# Reading a nanobody interface on a phage protein

The target is a phage protein from Bacillota: MTTQKPTISGQTQSGFKYVLKKKDLNNFELFEALSELQDNPLLLPKVVLLLLGCEQKKMLYDHVREKDGTVPIEKIEKEITDIFKQVKEIKN

The starting binder is a nanobody (VHH): DVQLVESGGGLVQPGGSLRLSCAYSGSDAYINEIDWYRQAPGKERELVAGIAFALVGGADSTNYADSVKGRFTISRDSAKNTVYLQMNSLKPEDTAVYYCNAGYVSPSGFGDYWGQGTQVTVSS

The site is mostly helical. It combines hydrophobic target residues, including Phe28, Phe31, Leu34, Leu37 and Phe84, with the charged Glu77, Lys85 and Lys88. Both chains are numbered sequentially, without an antibody numbering scheme. All structures and binding outcomes here are computed predictions, with no measured affinities behind them.

Each mutant is compared with the parent, the best design so far. Mutated residues belong to the nanobody, and the residues they contact belong to the target.

## Loop edges and charged contacts

What is the binding consequence of Gly58→Arg, Gly103→Phe and Ser108→Lys together? The original residues only graze Glu77, Lys88 and Asn26, respectively.

Result: Predicted binding is reduced, and the parent stays. The mutant cannot be placed reliably on the target. Three large side chains may crowd the interface, but their effects cannot be separated.

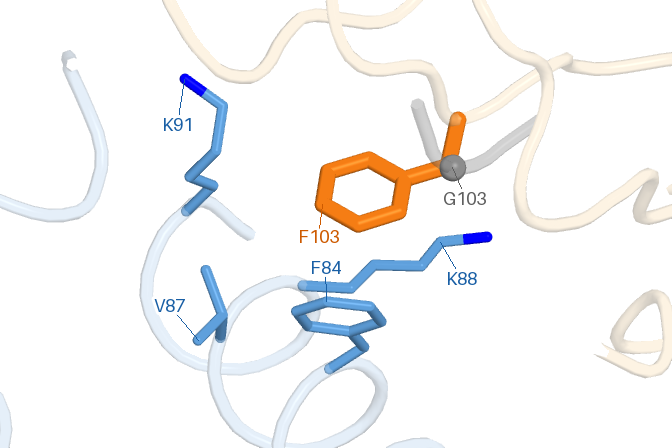
Gly103→Phe with target Phe84, Val87, Lys88 and Lys91; close-ups show the old side chain in gray, the new in orange and target residues in blue. Only one of the repeated predictions is pictured each time, with dashes for its possible hydrogen bonds; the text follows the consensus of the predictions, so the two can differ.

Is Gly58→Ala alone likely to hurt the interaction? This CDR2 glycine just brushes Glu77.

Result: No, predicted binding stays about the same, and the parent is kept. Ala58 makes no lasting contact, so its methyl group seems tolerated but idle.

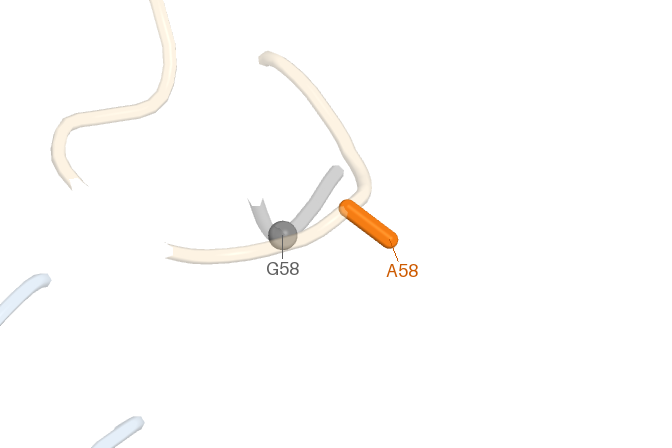
Gly58→Ala, with no target residue near enough to be drawn.

Is Asp28→Gly with Glu33→Ala a favourable change? In CDR1, Asp28 skims Phe31, while Glu33 packs against Lys85 and Lys88 and forms salt bridges with both.

Result: No, it is predicted to be unfavourable and is dropped. Gly28 still skims Phe31, and Ala33 loses steady contact. Binder Leu55 shifts, leaving Thr81 and reaching Gln38 and Phe84. The lost salt bridges may matter in this setting, but so may the flexibility glycine adds.

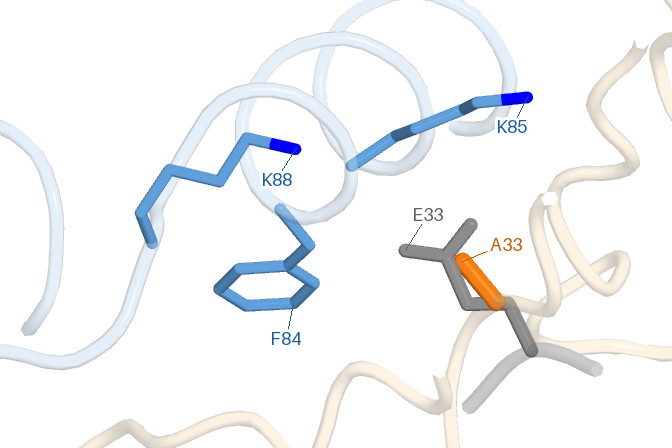
Glu33→Ala with target Phe84, Lys85 and Lys88.

## The hydrophobic surface

Does a mutant with Tyr30→His, Asp35→Glu and Leu55→Ile gain or lose affinity? Tyr30 rests on Leu34, and Asp35 forms salt bridges with Lys85 and Lys88. Leu55 packs against Leu37, Glu77, Ile80 and Thr81, and its backbone hydrogen-bonds to Glu77.

Result: It loses much predicted affinity and is discarded. No dependable binding mode emerges. Each swap looks mild, yet ring size, side-chain length or branching could matter in a close fit.

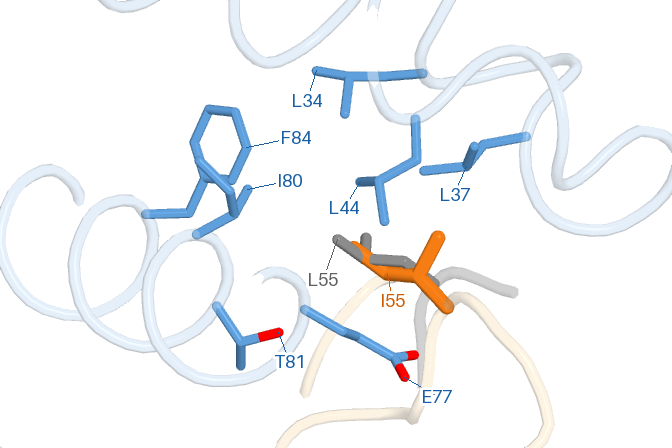
Leu55→Ile with target Leu34, Leu37, Leu44, Glu77, Ile80, Thr81 and Phe84.

Imagine changing only Val56→Phe. Valine sits against Leu37, Pro41 and Leu44, with a backbone hydrogen bond to Glu77. How would affinity compare?

Result: Predicted affinity is far lower, so valine stays. The modelled placement becomes uncertain. The ring is probably too large for the hollow that valine occupies.

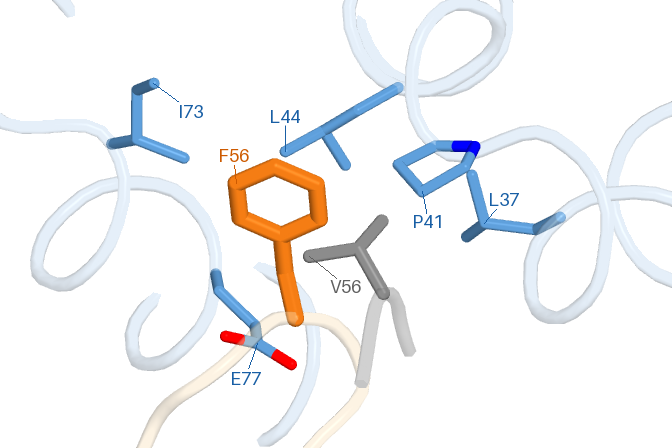
Val56→Phe with target Leu37, Pro41, Leu44, Ile73 and Glu77.

What do Val105→Ile and Pro107→Leu do to binding? In CDR3, Val105 lies on Phe31 and Leu34, and Pro107 on Phe28 and Phe31.

Result: Predicted binding is greatly reduced, and neither is kept. The complex has no trustworthy geometry. Extra bulk may spoil the fit, or the loop may need proline's rigidity.

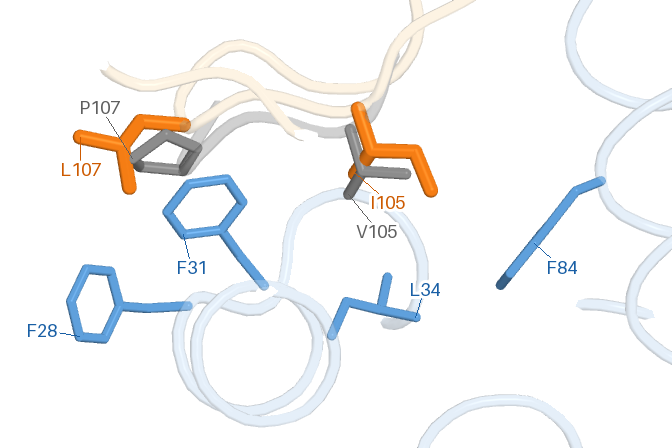
Val105→Ile and Pro107→Leu with target Phe28, Phe31, Leu34 and Phe84.

## Around Phe84 and the lysines

Are Asn32→Tyr and Asp112→Glu likely to hurt the interaction? Asn32 in CDR1 packs against Phe84, and Asp112 in CDR3 against Lys88.

Result: No, they are predicted to help greatly, and this mutant becomes the parent. Tyr32 packs on Phe84 and adds a hydrogen bond to its backbone, while Glu112 keeps the Lys88 contact. Tyrosine's ring and hydroxyl plausibly suit this spot, though neither mutation is tested alone.

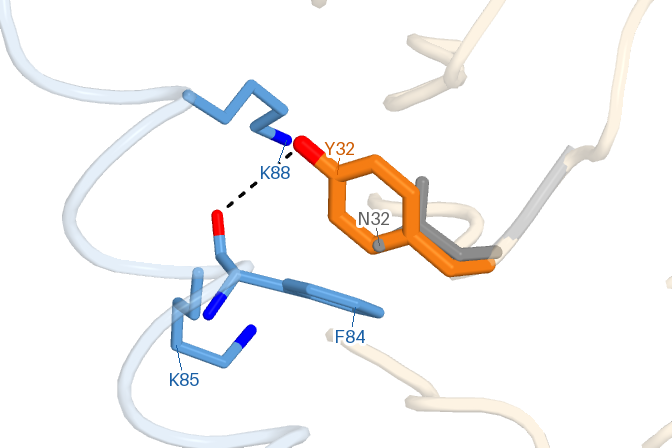
Asn32→Tyr with target Phe84, Lys85 and Lys88.

Is the combination of Ala29→Tyr, Glu33→Tyr and Asp35→Thr favourable? Ala29 hardly reaches Phe31, whereas both acids pair with Lys85 and Lys88.

Result: No, it is predicted to be strongly unfavourable, and the parent stands. Tyr29 stays marginal, Tyr33 packs on both lysines, and Thr35 hydrogen-bonds to Lys88. The salt bridges from both positions vanish, probably leaving the lysines poorly compensated. Binder Leu55 and Val56 also slip from Thr81 and Ile73, respectively.

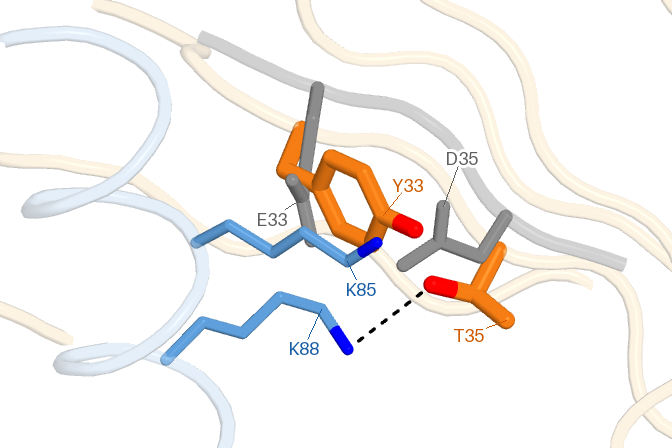
Glu33→Tyr and Asp35→Thr with target Lys85 and Lys88.

## From Glu77 to the aromatic patch

Does Gly57→Tyr gain or lose affinity? This CDR2 glycine makes only glancing contact with Glu77.

Result: It gains predicted affinity and is carried forward. Tyr57 packs on Pro41, Ile73 and Glu77, and its backbone hydrogen-bonds to Glu77. This apparently outweighs the contacts its neighbours give up: Leu55 with Leu37, and Val56 with Leu44 and Ile73.

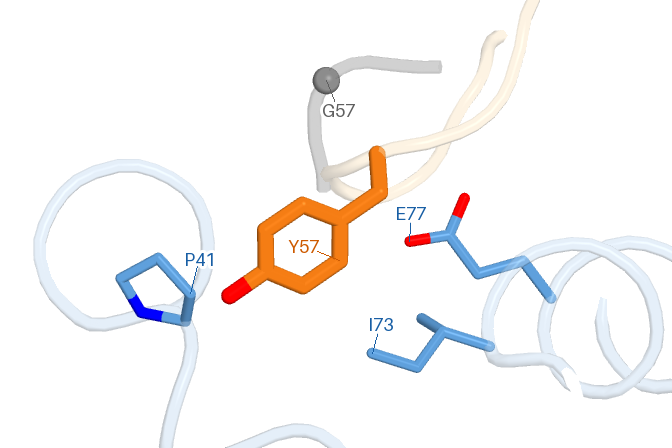
Gly57→Tyr with target Pro41, Ile73 and Glu77.

Suppose the only difference is Asp28→Leu, where aspartate lightly touches Phe31. How would affinity compare?

Result: Predicted affinity is roughly unchanged, so Asp28 remains. Leucine touches Phe31 just as lightly, and is probably too peripheral to bury much hydrophobic surface.

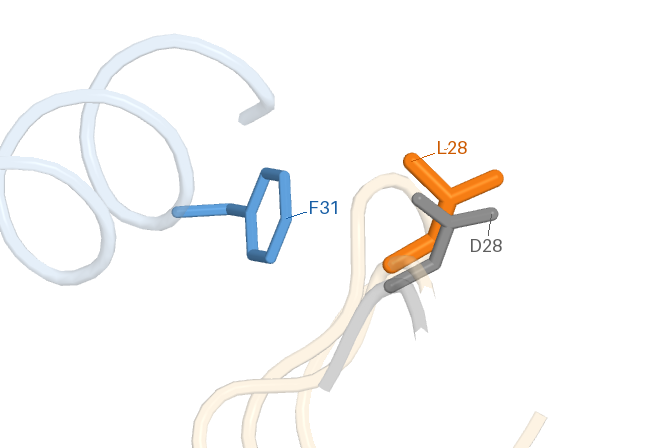
Asp28→Leu with target Phe31.

What follows for binding from Tyr57→His and Gly109→Asp? Tyr57 covers Pro41, Ile73 and Glu77 and bonds to Glu77 through its backbone. Gly109 in CDR3 grazes Leu25 and Asn26.

Result: Predicted binding falls sharply, and both are rejected. Asp109 forms a salt bridge with Lys91, but His57 only brushes Pro41 and Glu77. Binder Val56 loses its hydrogen bond to Glu77, and Leu55 leaves Thr81. A loosened CDR2 is a likely cause, although Asp109 may contribute.

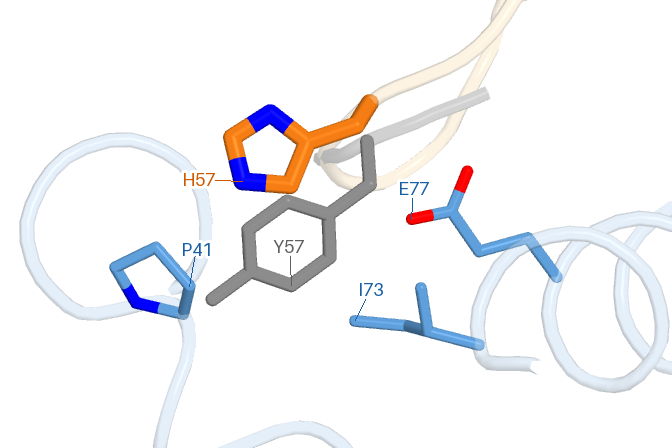
Tyr57→His with target Pro41, Ile73 and Glu77.

Are Tyr32→Val and Pro107→Phe likely to hurt? Tyr32 packs on Phe84 and hydrogen-bonds to its backbone, while Pro107 contacts Phe28 and Phe31.

Result: Yes, they are predicted to hurt badly, so the parent is retained. Val32 touches Phe84 without the hydrogen bond, and Phe107 contacts only Phe28. Either loss could be responsible, and binder Leu55 regaining Leu37 does not appear to compensate.

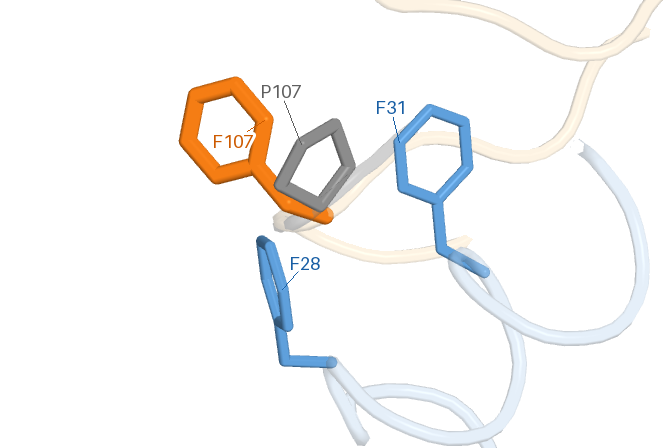
Pro107→Phe with target Phe28 and Phe31.

Is Gly58→Ala favourable in the present parent, where the glycine backbone hydrogen-bonds to Glu77?

Result: It is predicted to be neutral and is not adopted. Ala58 keeps the bond and packs on Glu74 and Glu77, but a methyl group against charged residues probably adds little.

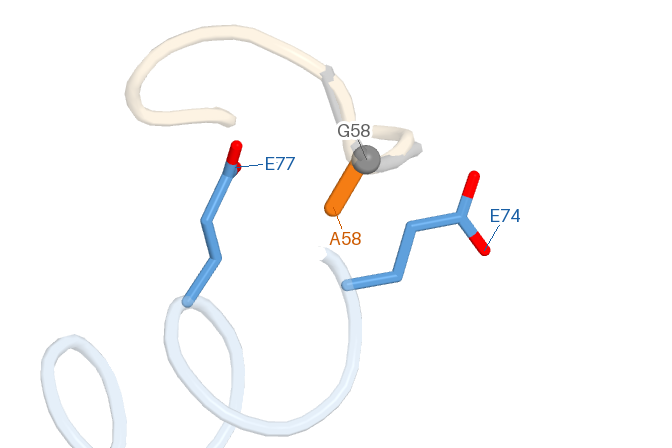
Gly58→Ala with target Glu74 and Glu77.

## Facing Lys85 and Lys88

Does Glu33→Tyr alone gain or lose affinity? The glutamate packs against Lys85 and Lys88 and forms salt bridges with them.

Result: It loses a great deal of predicted affinity and is set aside. Tyr33 packs on both lysines without the salt bridges, and binder Tyr37 gains a hydrogen bond to Lys88. A bulky, uncharged ring seems a poor match here, whether through size, lost charge or both.

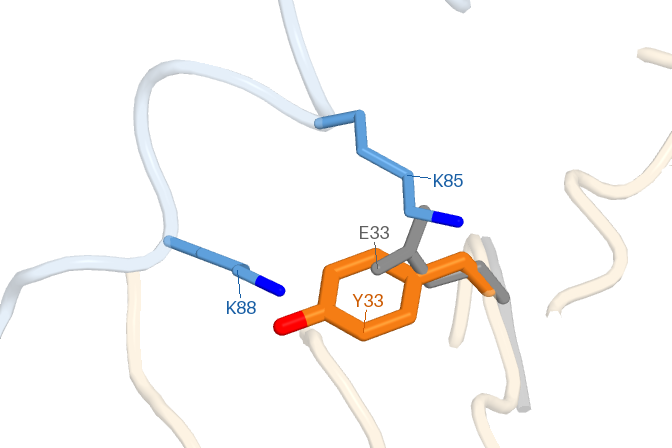
Glu33→Tyr with target Lys85 and Lys88.

Picture a mutant with Ala102→Trp and Gly103→Lys in CDR3. Ala102 has no stable target contact, and Gly103 grazes Lys88. How would affinity compare?

Result: Predicted affinity is much lower, and the parent stays. Trp102 finds no partner, while Lys103 presses its positive charge against Lys88. Binder Glu33 loses its salt bridge to Lys85, and Asn101 its hydrogen bond to Lys88. Repulsion is a likely cause, though tryptophan could also distort the loop.

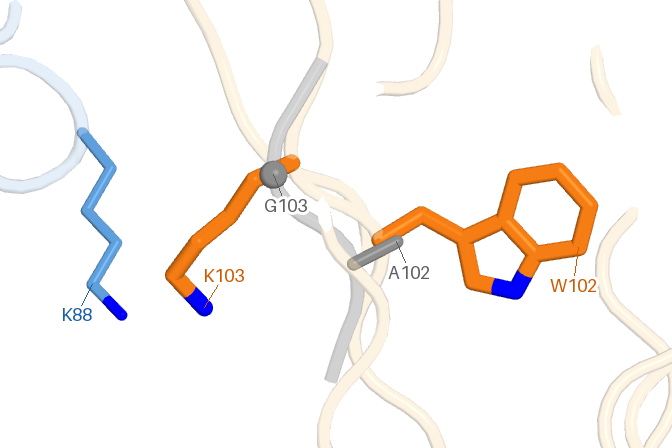
Ala102→Trp and Gly103→Lys with target Lys88.

What is the binding consequence of Glu33→Ala, Gly58→Ala and Gly111→Glu? Glu33 pairs with both lysines, the Gly58 backbone bonds to Glu77, and Gly111 in CDR3 has no steady contact.

Result: Predicted binding is enhanced, and all three are kept. Ala33 only skims the lysines. Ala58 keeps its bond and packs on Glu74 and Glu77, while Glu111 makes no lasting contact. Elsewhere in the binder, Tyr37 hydrogen-bonds to Asn92, Ala52 packs on Lys85 and Leu55 regains Leu37.

The contacts do not single out a cause. A small residue at 33 may let the interface resettle while Glu111 preserves the net charge. The Glu33 salt bridges are evidently dispensable in this combination.

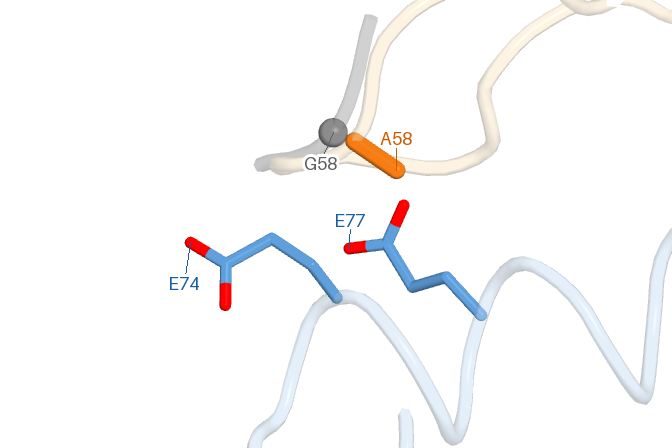
Gly58→Ala with target Glu74 and Glu77.

## What this target wants

The best design carries Asn32→Tyr, Glu33→Ala, Gly57→Tyr, Gly58→Ala, Gly111→Glu and Asp112→Glu. It is predicted to bind far better than the starting nanobody, with a confidently modelled interface.

Its sequence is: DVQLVESGGGLVQPGGSLRLSCAYSGSDAYIYAIDWYRQAPGKERELVAGIAFALVYAADSTNYADSVKGRFTISRDSAKNTVYLQMNSLKPEDTAVYYCNAGYVSPSGFEEYWGQGTQVTVSS

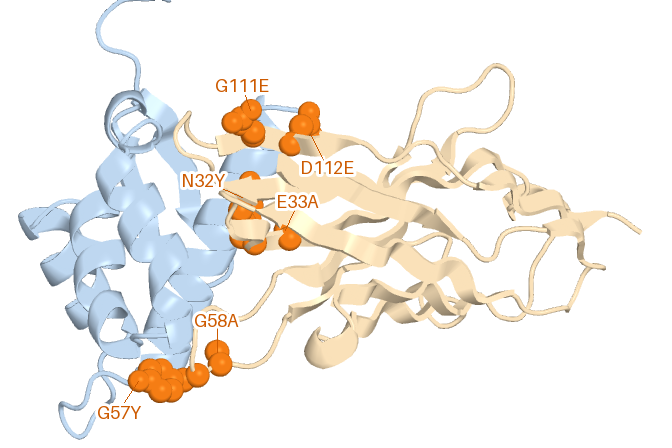
The whole final complex, with the target in pale blue, the binder in pale orange and side chains that differ from the start as orange spheres.

The predictions favor a closely fitted hydrophobic interface. Binder Tyr30, Val105 and Pro107 together cover target Phe28, Phe31 and Leu34, while binder Phe110 packs on Leu25, Phe84, Val87 and Lys91. In CDR2, they favor aliphatic Leu55 and compact Val56 against target Leu37, and a tyrosine at 57 across Pro41 and Ile73. The backbone of binder residues 55 to 58 hydrogen-bonds to target Glu77. Tyrosine also appears to suit binder position 32, against target Phe84.

Near target Lys85 and Lys88, the predictions favor acidic and polar partners. Binder Asp35 supplies salt bridges, Asn63 and Asn101 add hydrogen bonds, and Tyr37 and Glu112 bond to nearby target Asn92. Binder position 33 can hold glutamate or, with suitable accompanying mutations, alanine.

The predictions argue against aromatic rings at binder positions 33 and 56. With less certainty, because the mutations come in groups, they also disfavor replacing Pro107 or placing a positive charge beside target Lys88.